Antibody edits at the surface of a 4VR domain

The target was a 4-vinyl reductase (4VR) domain-containing protein from Clostridia, and the sequence used may represent just one domain of it. The site ran from a helix across neighbouring strands to adjoining loops, mixing charged side chains with hydrophobic ones.

Target sequence: MSMHSYTDLINNSRTCLSSDIPLSTFRLLRLIGIKEILGDSAGPTLYMTGKSVGKQIPVNTTEQFMDFIIDHRIGIPEIENIDENNIIVRVWECMTCSGLPNTGELLCHFESGLIAGAAENITGRRAKCTQTKGISHGDSYCQFELFFF

The binder was an antibody Fv, made of heavy and light variable domains.

Starting sequences: VH: DVQLQESGPSLVKPSQTLSLTCSVTGDSITSGDWSWIRKFPGNRLEYMGFVDNDGDSFYNPSLKSRISITRDTSKNQYYLDLNSVTTEDTATYYCANLWKGYWGQGTLVTVSA VL: DIVLTQSPATLSVTPGNSVSLSCRASQSVKILLHWYQQKSHESPRLLIKYTDERLSGIPSRFSGSGSGTDFTLSINSVETEDFGMYFCQQFRPSRTTFGGGTKLEIK

Predicted structure:
Amino acid sequence: MSMHSYTDLINNSRTCLSSDIPLSTFRLLRLIGIKEILGDSAGPTLYMTGKSVGKQIPVNTTEQFMDFIIDHRIGIPEIENIDENNIIVRVWECMTCSGLPNTGELLCHFESGLIAGAAENITGRRAKCTQTKGISHGDSYCQFELFFF
Amino acid sequence: DVQLQESGPSLVKPSQTLSLTCSVTGDSITSGDWSWIRKFPGNRLEYMGFVDNDGDSFYNPSLKSRISITRDTSKNQYYLDLNSVTTEDTATYYCANLWKGYWGQGTLVTVSA
Amino acid sequence: DIVLTQSPATLSVTPGNSVSLSCRASQSVKILLHWYQQKSHESPRLLIKYTDERLSGIPSRFSGSGSGTDFTLSINSVETEDFGMYFCQQFRPSRTTFGGGTKLEIK
Repeated sequence: MSMHSYTDLINNSRTCLSSDIPLSTFRLLRLIGIKEILGDSAGPTLYMTGKSVGKQIPVNTTEQFMDFIIDHRIGIPEIENIDENNIIVRVWECMTCSGLPNTGELLCHFESGLIAGAAENITGRRAKCTQTKGISHGDSYCQFELFFF
Repeated sequence: DVQLQESGPSLVKPSQTLSLTCSVTGDSITSGDWSWIRKFPGNRLEYMGFVDNDGDSFYNPSLKSRISITRDTSKNQYYLDLNSVTTEDTATYYCANLWKGYWGQGTLVTVSA
Repeated sequence: DIVLTQSPATLSVTPGNSVSLSCRASQSVKILLHWYQQKSHESPRLLIKYTDERLSGIPSRFSGSGSGTDFTLSINSVETEDFGMYFCQQFRPSRTTFGGGTKLEIK
């Protein structure tokens, strides 16, 4: 059970500073802080965190989810339906890794979880999501493969 | 300093294939999405498609049956092939990287008998 | 496809005056709307990305506003080098479309 509703979180603003934060603030928490504490467990933990968030946001359709991604500056999404069990999600300008150097790593664990959680909420089916391309992996966008059981 | 330069024939006959080359200097074509756009007489711009860093291509649905965008990473070039052209394909063709705001100078291709 | 309608088609202005150019989308593009300038015999030049983010080197007299379906490019105190064509673009990587343009010309 969440201590705060989604509506509570989005309706706040700051008097002198905008509601926006630099990408570096977000990335300090996710790419440095959590990695330092959790080591190799950071990725799986971020995935499950994203999945929990995805189940709690007020998104009931694919279109609403794509709007959510844009509205929260997560990135610019496109979706390709492969078949009834397989969907490809592509995200340009990804908040986690856009502008980072190519280290060969796939870093978008939270976003993978978010996609899976939203997909379960929308469809009622169990889902998993695996990142297959990433900007920090040398790609021009992040790609996620969403699978339904 | 990044530069894009279109090259190819300025005249193509109806029913033939229009083939253009974009030569890129100052950046690698494996580092992004690289596009073709055309401007018709009357200033209408049409996005044609792009090729990504892995060589996968994405096309405007209105052109999907006739278009091919490919690349040669060893030459740092990417290509447009537009099949079965008609006089309505007469336009100035641009190569571009829309994410970075890079555009070539454009090349006018006229389709006429 | 998302149709972008630019108005007016031609706008005549005396240098020093201010103008606003309109771009209306057939459905919401959120903030994913860019503005280009194209002068005679030149390639398009990106002025404003994502509705209101002016690119480096673009004069501060250019500004963008709007959201959803209605967008405006404003030019305060038009200068002689500003005359030419202006296009809006909604930016979806595989489904990008452009407006029909507004010609800004000297009155």

All structures and changes in binding described here were computed predictions, and none came from an experiment. Residues are numbered sequentially along each chain rather than by an antibody scheme, and binder residues are marked heavy or light.

In the starting model, the light chain's first complementarity-determining region (CDR-L1) lay against the target helix carrying Asp67, Ile70 and Asp71. Heavy Asp33, Phe50 and Trp99 and light Pro93 gathered around target Trp92. In CDR-H2, heavy Asp52, Asp54 and Asp56 all formed salt bridges with target Lys133.

1. Heavy Thr30→Phe, in CDR-H1, was predicted to impair binding relative to the starting design. The threonine had only grazed target Gly138, and the phenylalanine found no lasting partner on the target. The contacts did not explain the loss, and threonine stayed.

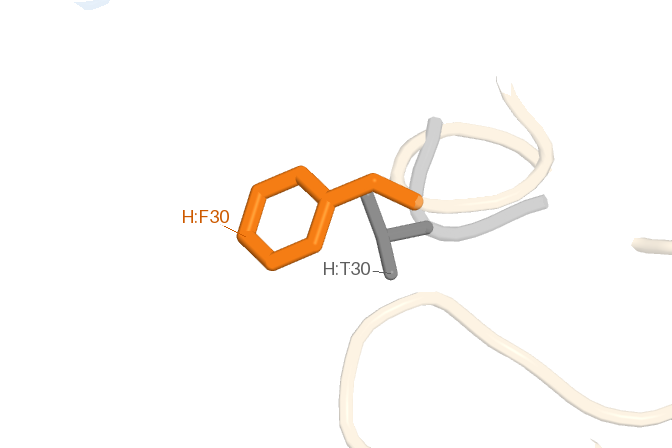
Heavy Thr30→Phe, with no target residue near enough to draw; close-ups show the old side chain in gray, the new one in orange and target residues in blue. Each close-up shows one of several predicted models, with close polar atoms joined by dashes; the discussion ignores those that don't recur across predictions.

2. Light Lys30→Arg, in CDR-L1, was predicted to boost binding and was carried forward. Both side chains formed salt bridges with target Asp67 and Asp71 and rested against Asp67 and Ile70, although arginine gave up the packing against Asp71. Its broad guanidinium group can donate hydrogen bonds in several directions, which may have suited acids spaced a helical turn apart.

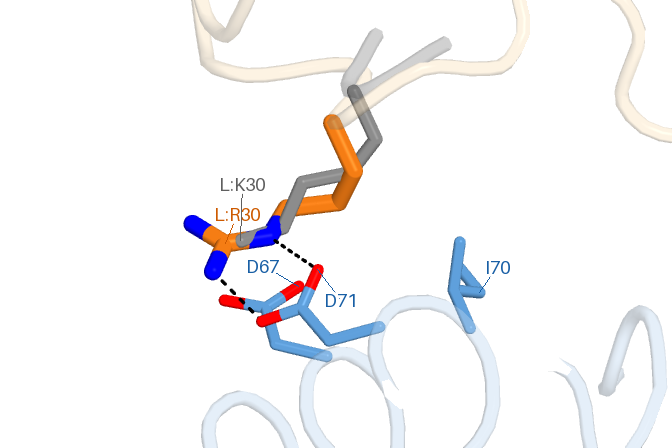
Light Lys30→Arg beside target Asp67, Ile70 and Asp71.

3. Heavy Trp99→Phe, in CDR-H3, left predicted binding about level with the best design so far. Tryptophan had lain against target Ile76, Trp92 and Glu93, and phenylalanine still reached Trp92 and Glu93. A smaller aromatic ring apparently sufficed, but it offered no advantage, so tryptophan was retained.

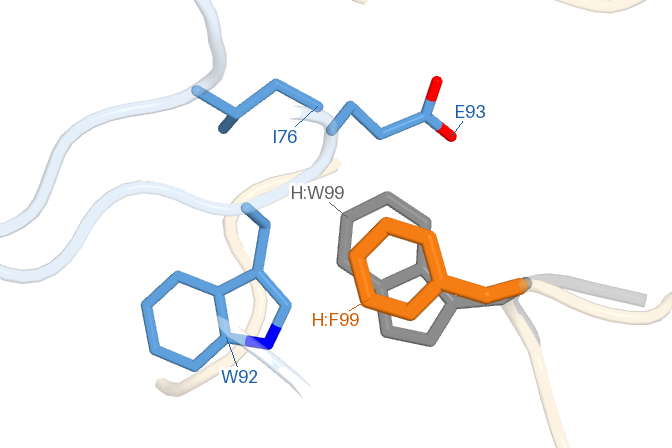
Heavy Trp99→Phe with target Ile76, Trp92 and Glu93.

4. At the same position, heavy Trp99→Thr was predicted to diminish binding and was dropped. The packing against target Ile76, Trp92 and Glu93 disappeared, probably because threonine was too short to span a gap that either ring could fill. Light Phe91 picked up contact with target Ile76 without making good the loss.

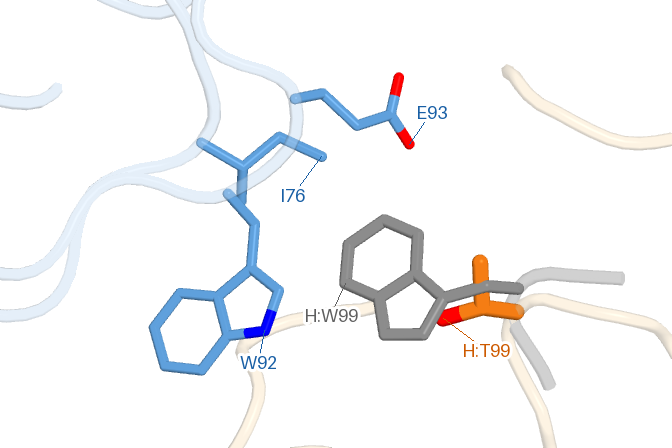
Heavy Trp99→Thr with target Ile76, Trp92 and Glu93.

5. Together, heavy Gly101→Ala/light Ile31→Phe were predicted to improve binding, and both were kept. In CDR-L1, isoleucine had touched target Arg73, whereas phenylalanine covered Ile70 as well. Heavy position 101, in CDR-H3, had no persistent target contact before or after, and light Tyr50 lost its hydrogen bond to target Glu93. Wider hydrophobic coverage by the ring was a plausible cause of the gain, but alanine might also have steadied its loop, and neither edit was tested alone.

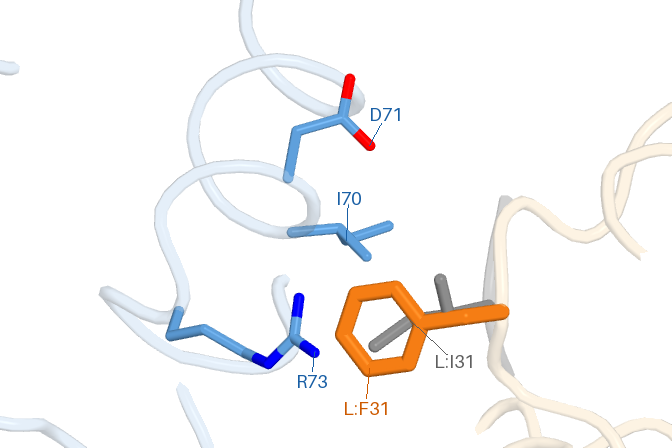
Light Ile31→Phe near target Ile70, Asp71 and Arg73.

6. Heavy Asp54→Phe/light Phe31→Gly was predicted to impair binding severely, and the pair was discarded. In CDR-H2, a salt bridge to target Lys133 gave way to packing against Lys133 and Asp139. In CDR-L1, glycine surrendered the ring's contacts with target Ile70 and Arg73. Light Tyr50 shifted its packing from target Ile76 to Arg73, which also gained a salt bridge from light Glu53. Either edit, or both, could have caused the decline.

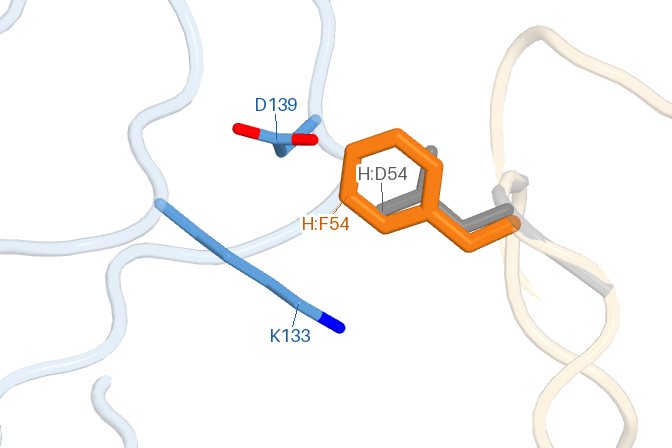
Heavy Asp54→Phe beside target Lys133 and Asp139.

7. The combination light Arg30→Trp/light Pro93→Tyr was predicted to diminish binding greatly and was not kept. Arginine had paired with target Asp67 and Asp71, while the CDR-L3 proline had nestled against target Glu78 and Trp92. The edited antibody could not be placed reliably on the target, so its new contacts were unknown. Lost charge pairing and crowding by bulky rings were only possible explanations.

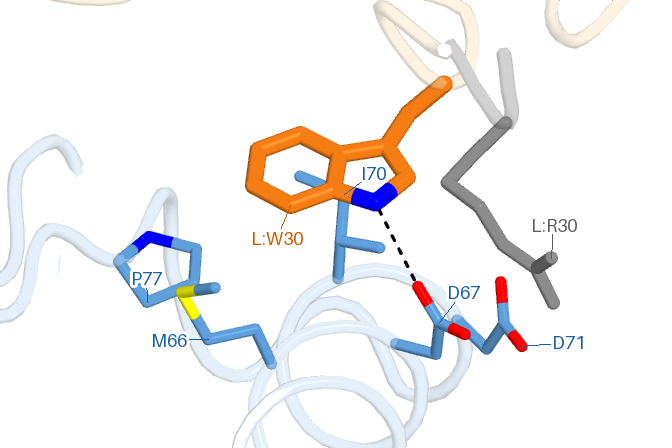
Light Arg30→Trp with target Met66, Asp67, Ile70, Asp71 and Pro77.

8. Predicted binding was essentially unchanged by light Leu32→Val in CDR-L1, so leucine remained. Valine held on to target Ile76 but no longer reached Ile70. Meanwhile, light Tyr50 traded its packing against target Ile76 for a hydrogen bond to Glu93. This hydrophobic patch seemed to tolerate a smaller nonpolar partner.

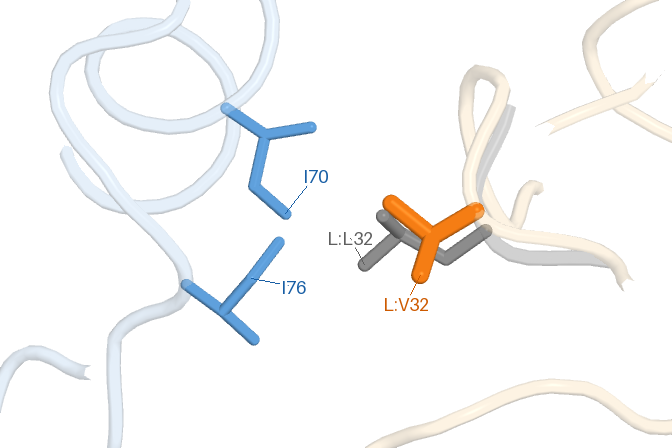
Light Leu32→Val with target Ile70 and Ile76.

9. This round combined heavy Phe58→Ile/light Leu32→Gln, which was predicted to impair binding sharply. In CDR-H2, isoleucine leaned on target Arg90 as phenylalanine had, while in CDR-L1, glutamine only brushed target Ile70 and Ile76, where leucine had packed. A polar amide was probably a poor match for those isoleucines, but losing an aromatic face beside an arginine could also have mattered. The effects could not be separated, and neither edit was kept.

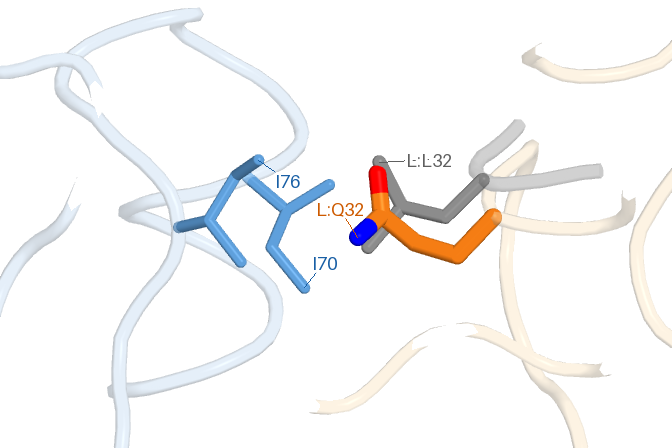
Light Leu32→Gln with target Ile70 and Ile76.

10. Heavy Asp33→Asn, in CDR-H1, was predicted to diminish binding and was set aside. Aspartate had hydrogen-bonded to target Trp92 and Ser140, but asparagine kept only the bond to Ser140. Heavy Trp99 also lost contact with target Ile76 and Glu93, although light Phe91 and Tyr50, respectively, engaged them. The amide replaced an acceptor oxygen with a donor group, which may have made it a poorer partner for the indole NH of target Trp92.

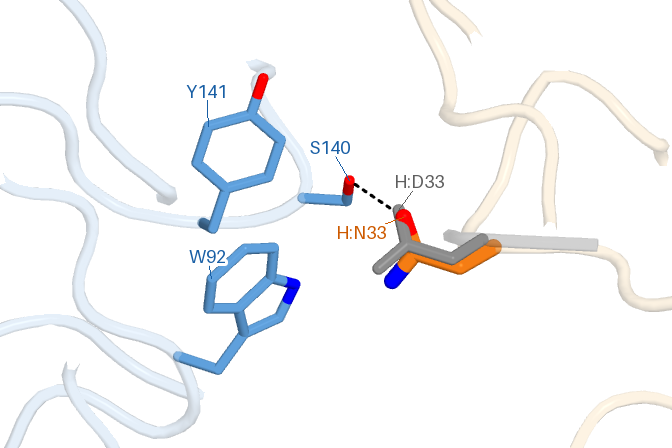
Heavy Asp33→Asn among target Trp92, Ser140 and Tyr141.

11. Heavy Asn53→Asp, in CDR-H2, made no clear difference to predicted binding and was not adopted. Both residues sat against target Asp139 and Ser140 and hydrogen-bonded to Ser140. Aspartate lost the bond to the target Gly138 backbone and brought a negative charge close to Asp139. A restored hydrogen bond from light Tyr50 to target Glu93 may have offset those costs.

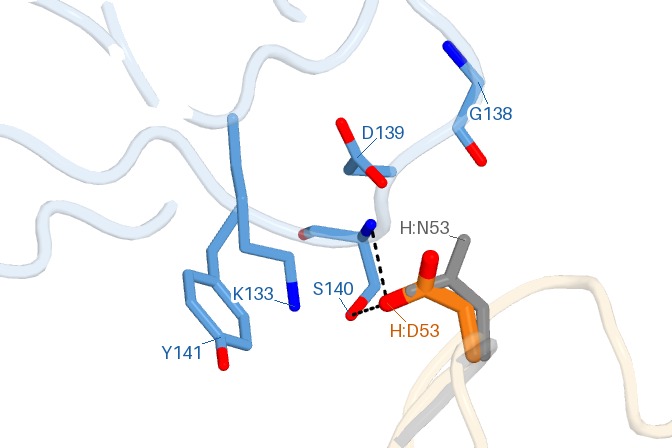
Heavy Asn53→Asp with target Lys133, Gly138, Asp139, Ser140 and Tyr141.

12. Next door, heavy Asp52→Glu was predicted to impair binding, so aspartate stayed. Glutamate preserved the salt bridge to target Lys133 and the packing against Tyr141, but lost the hydrogen bond to that tyrosine. With the charge unchanged, the likely problem was an extra methylene carrying the carboxylate out of position.

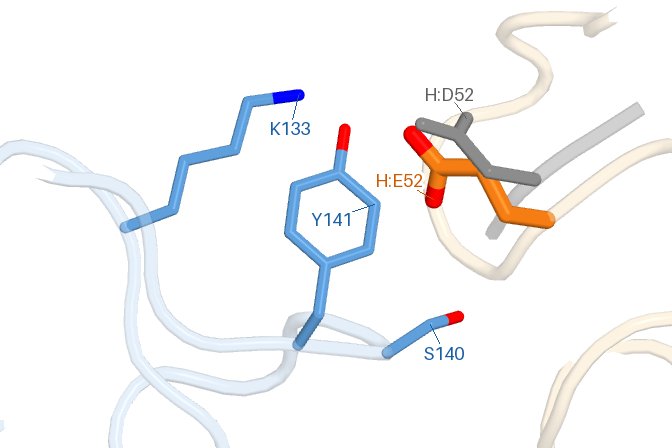
Heavy Asp52→Glu near target Lys133, Ser140 and Tyr141.

13. Back in CDR-H1, heavy Asp33→Tyr was predicted to diminish binding by a wide margin and was rejected. Tyrosine pressed against target Trp92 and Ser140 and bonded to the Ser140 backbone, but the hydrogen bond to Trp92 was gone. Heavy Phe50 also lost contact with target Trp92, and heavy Asp52 lost its salt bridge to target Lys133 and hydrogen bond to Tyr141. The large ring appeared to make room for itself at its neighbours' expense.

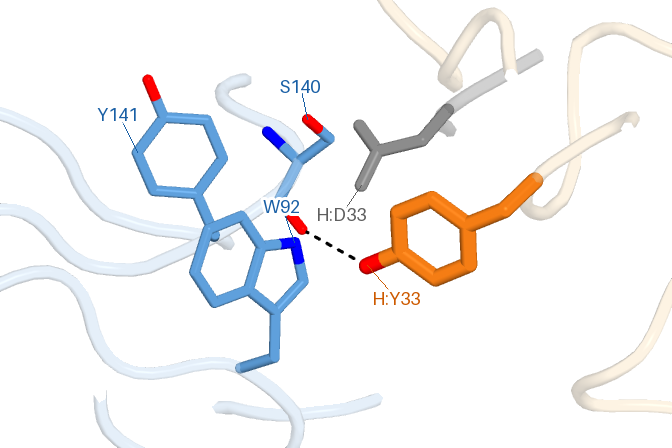
Heavy Asp33→Tyr among target Trp92, Ser140 and Tyr141.

14. Heavy Trp99→Val was predicted to impair binding and went no further. Like threonine, valine maintained none of this CDR-H3 position's contacts with target Ile76, Trp92 and Glu93, and heavy Phe50 came away from target Trp92 too. Light Tyr50 and Phe91 gained contacts with target Glu93 and Ile76, respectively. The substitutions here suggested that hydrophobicity was insufficient without the reach or flat face of a ring.

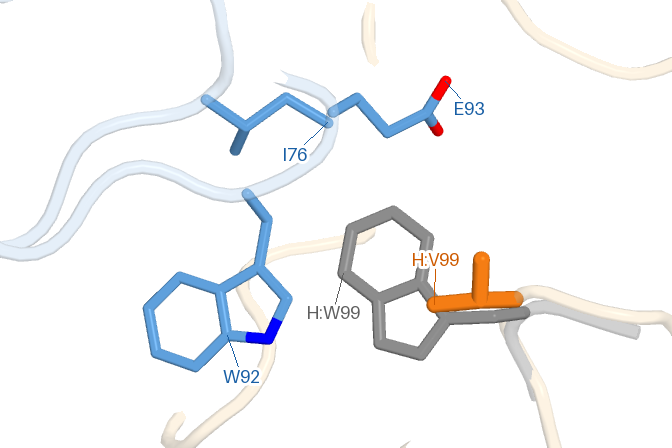
Heavy Trp99→Val with target Ile76, Trp92 and Glu93.

15. With heavy Asp54→Asn, in CDR-H2, predicted binding stayed about the same, and aspartate was retained. Aspartate had formed a salt bridge with target Lys133 while sitting near the like charge of Asp139. Asparagine hydrogen-bonded to target Asp139 instead. The lost attraction was plausibly balanced by the new bond and the relief of repulsion.

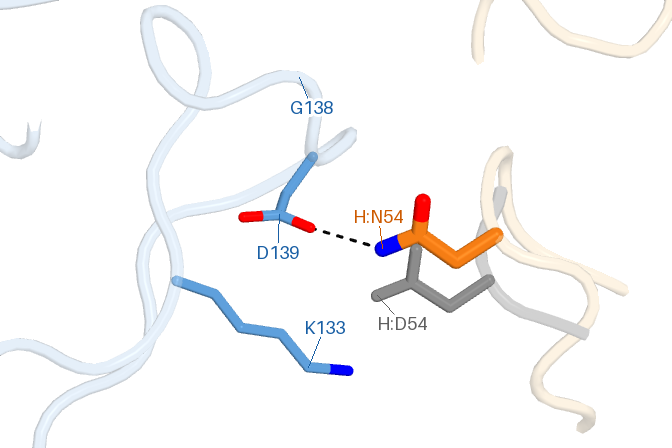
Heavy Asp54→Asn beside target Lys133, Gly138 and Asp139.

16. The pairing heavy Gly32→His/light Arg30→Ile was predicted to diminish binding, and neither edit was carried forward. In CDR-H1, histidine merely skimmed target Ser140, as glycine had. In CDR-L1, isoleucine lay against target Asp67, Ile70 and Asp71 but could not form arginine's salt bridges. Their loss was the most visible explanation, though a cost from histidine could not be excluded.

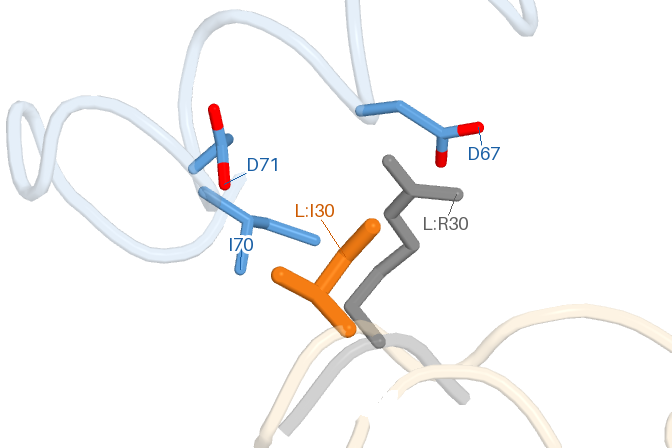
Light Arg30→Ile beside target Asp67, Ile70 and Asp71.

17. Heavy Asp56→Asn, in CDR-H2, was predicted to boost binding over the best design so far and was kept. A salt bridge to target Lys133 became a glancing contact with Lys133 and Tyr141. Heavy Asp52 also lost its bridge to that lysine, leaving heavy Asp54 paired with it. Light Tyr50 regained its hydrogen bond to target Glu93, but this had also happened in rounds that brought no gain. The contacts alone thus did not explain the improvement. Removing a charge may have eased repulsion within the acidic loop or lowered the cost of shedding water.

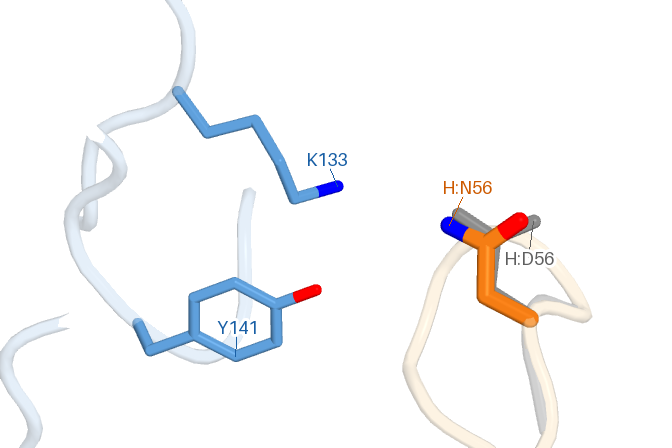
Heavy Asp56→Asn near target Lys133 and Tyr141.

The best design overall emerged from round 17 and carried heavy Asp56→Asn/heavy Gly101→Ala/light Lys30→Arg/light Ile31→Phe. Together these edits were predicted to improve binding greatly over the start, and the interface was modelled with confidence.

Final sequences: VH: DVQLQESGPSLVKPSQTLSLTCSVTGDSITSGDWSWIRKFPGNRLEYMGFVDNDGNSFYNPSLKSRISITRDTSKNQYYLDLNSVTTEDTATYYCANLWKAYWGQGTLVTVSA VL: DIVLTQSPATLSVTPGNSVSLSCRASQSVRFLLHWYQQKSHESPRLLIKYTDERLSGIPSRFSGSGSGTDFTLSINSVETEDFGMYFCQQFRPSRTTFGGGTKLEIK

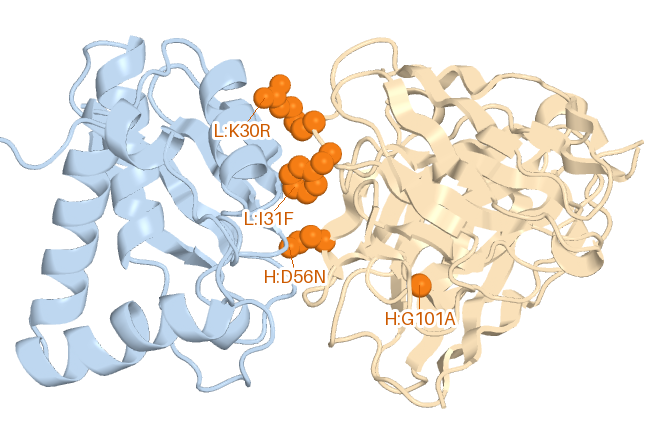
The whole final complex, with the target in pale blue, the binder in pale orange and the side chains that differ from the start as orange spheres.

Along the target helix, the predictions favored a positive charge beside hydrophobic cover. Arginine did best at light position 30, facing target Asp67 and Asp71. Phenylalanine at light 31 spanned target Ile70 and Arg73, although its gain came jointly with heavy Ala101, and either leucine or valine served at light 32 against target Ile76. Designs that removed this charge or cover fared worse, always with a second edit that may have shared the blame.

Around target Trp92, the predictions favored an aromatic ring at heavy 99, either tryptophan or phenylalanine, and a compact hydrogen-bond acceptor, aspartate, at heavy 33. Heavy Phe50 and Phe58 and light Pro93 supplied surrounding packing, and light Tyr50 and Ser94 supplied hydrogen bonds, though none was edited alone. The choices to avoid were short branched residues at heavy 99, an amide or a bulky ring at heavy 33, and phenylalanine at the peripheral heavy 30.

Near target Lys133, Asp139 and Tyr141, the predictions favored well-placed polar groups over the greatest possible negative charge. That meant aspartate rather than the longer glutamate at heavy 52, either aspartate or asparagine at heavy 53 and 54, and neutral asparagine at heavy 56.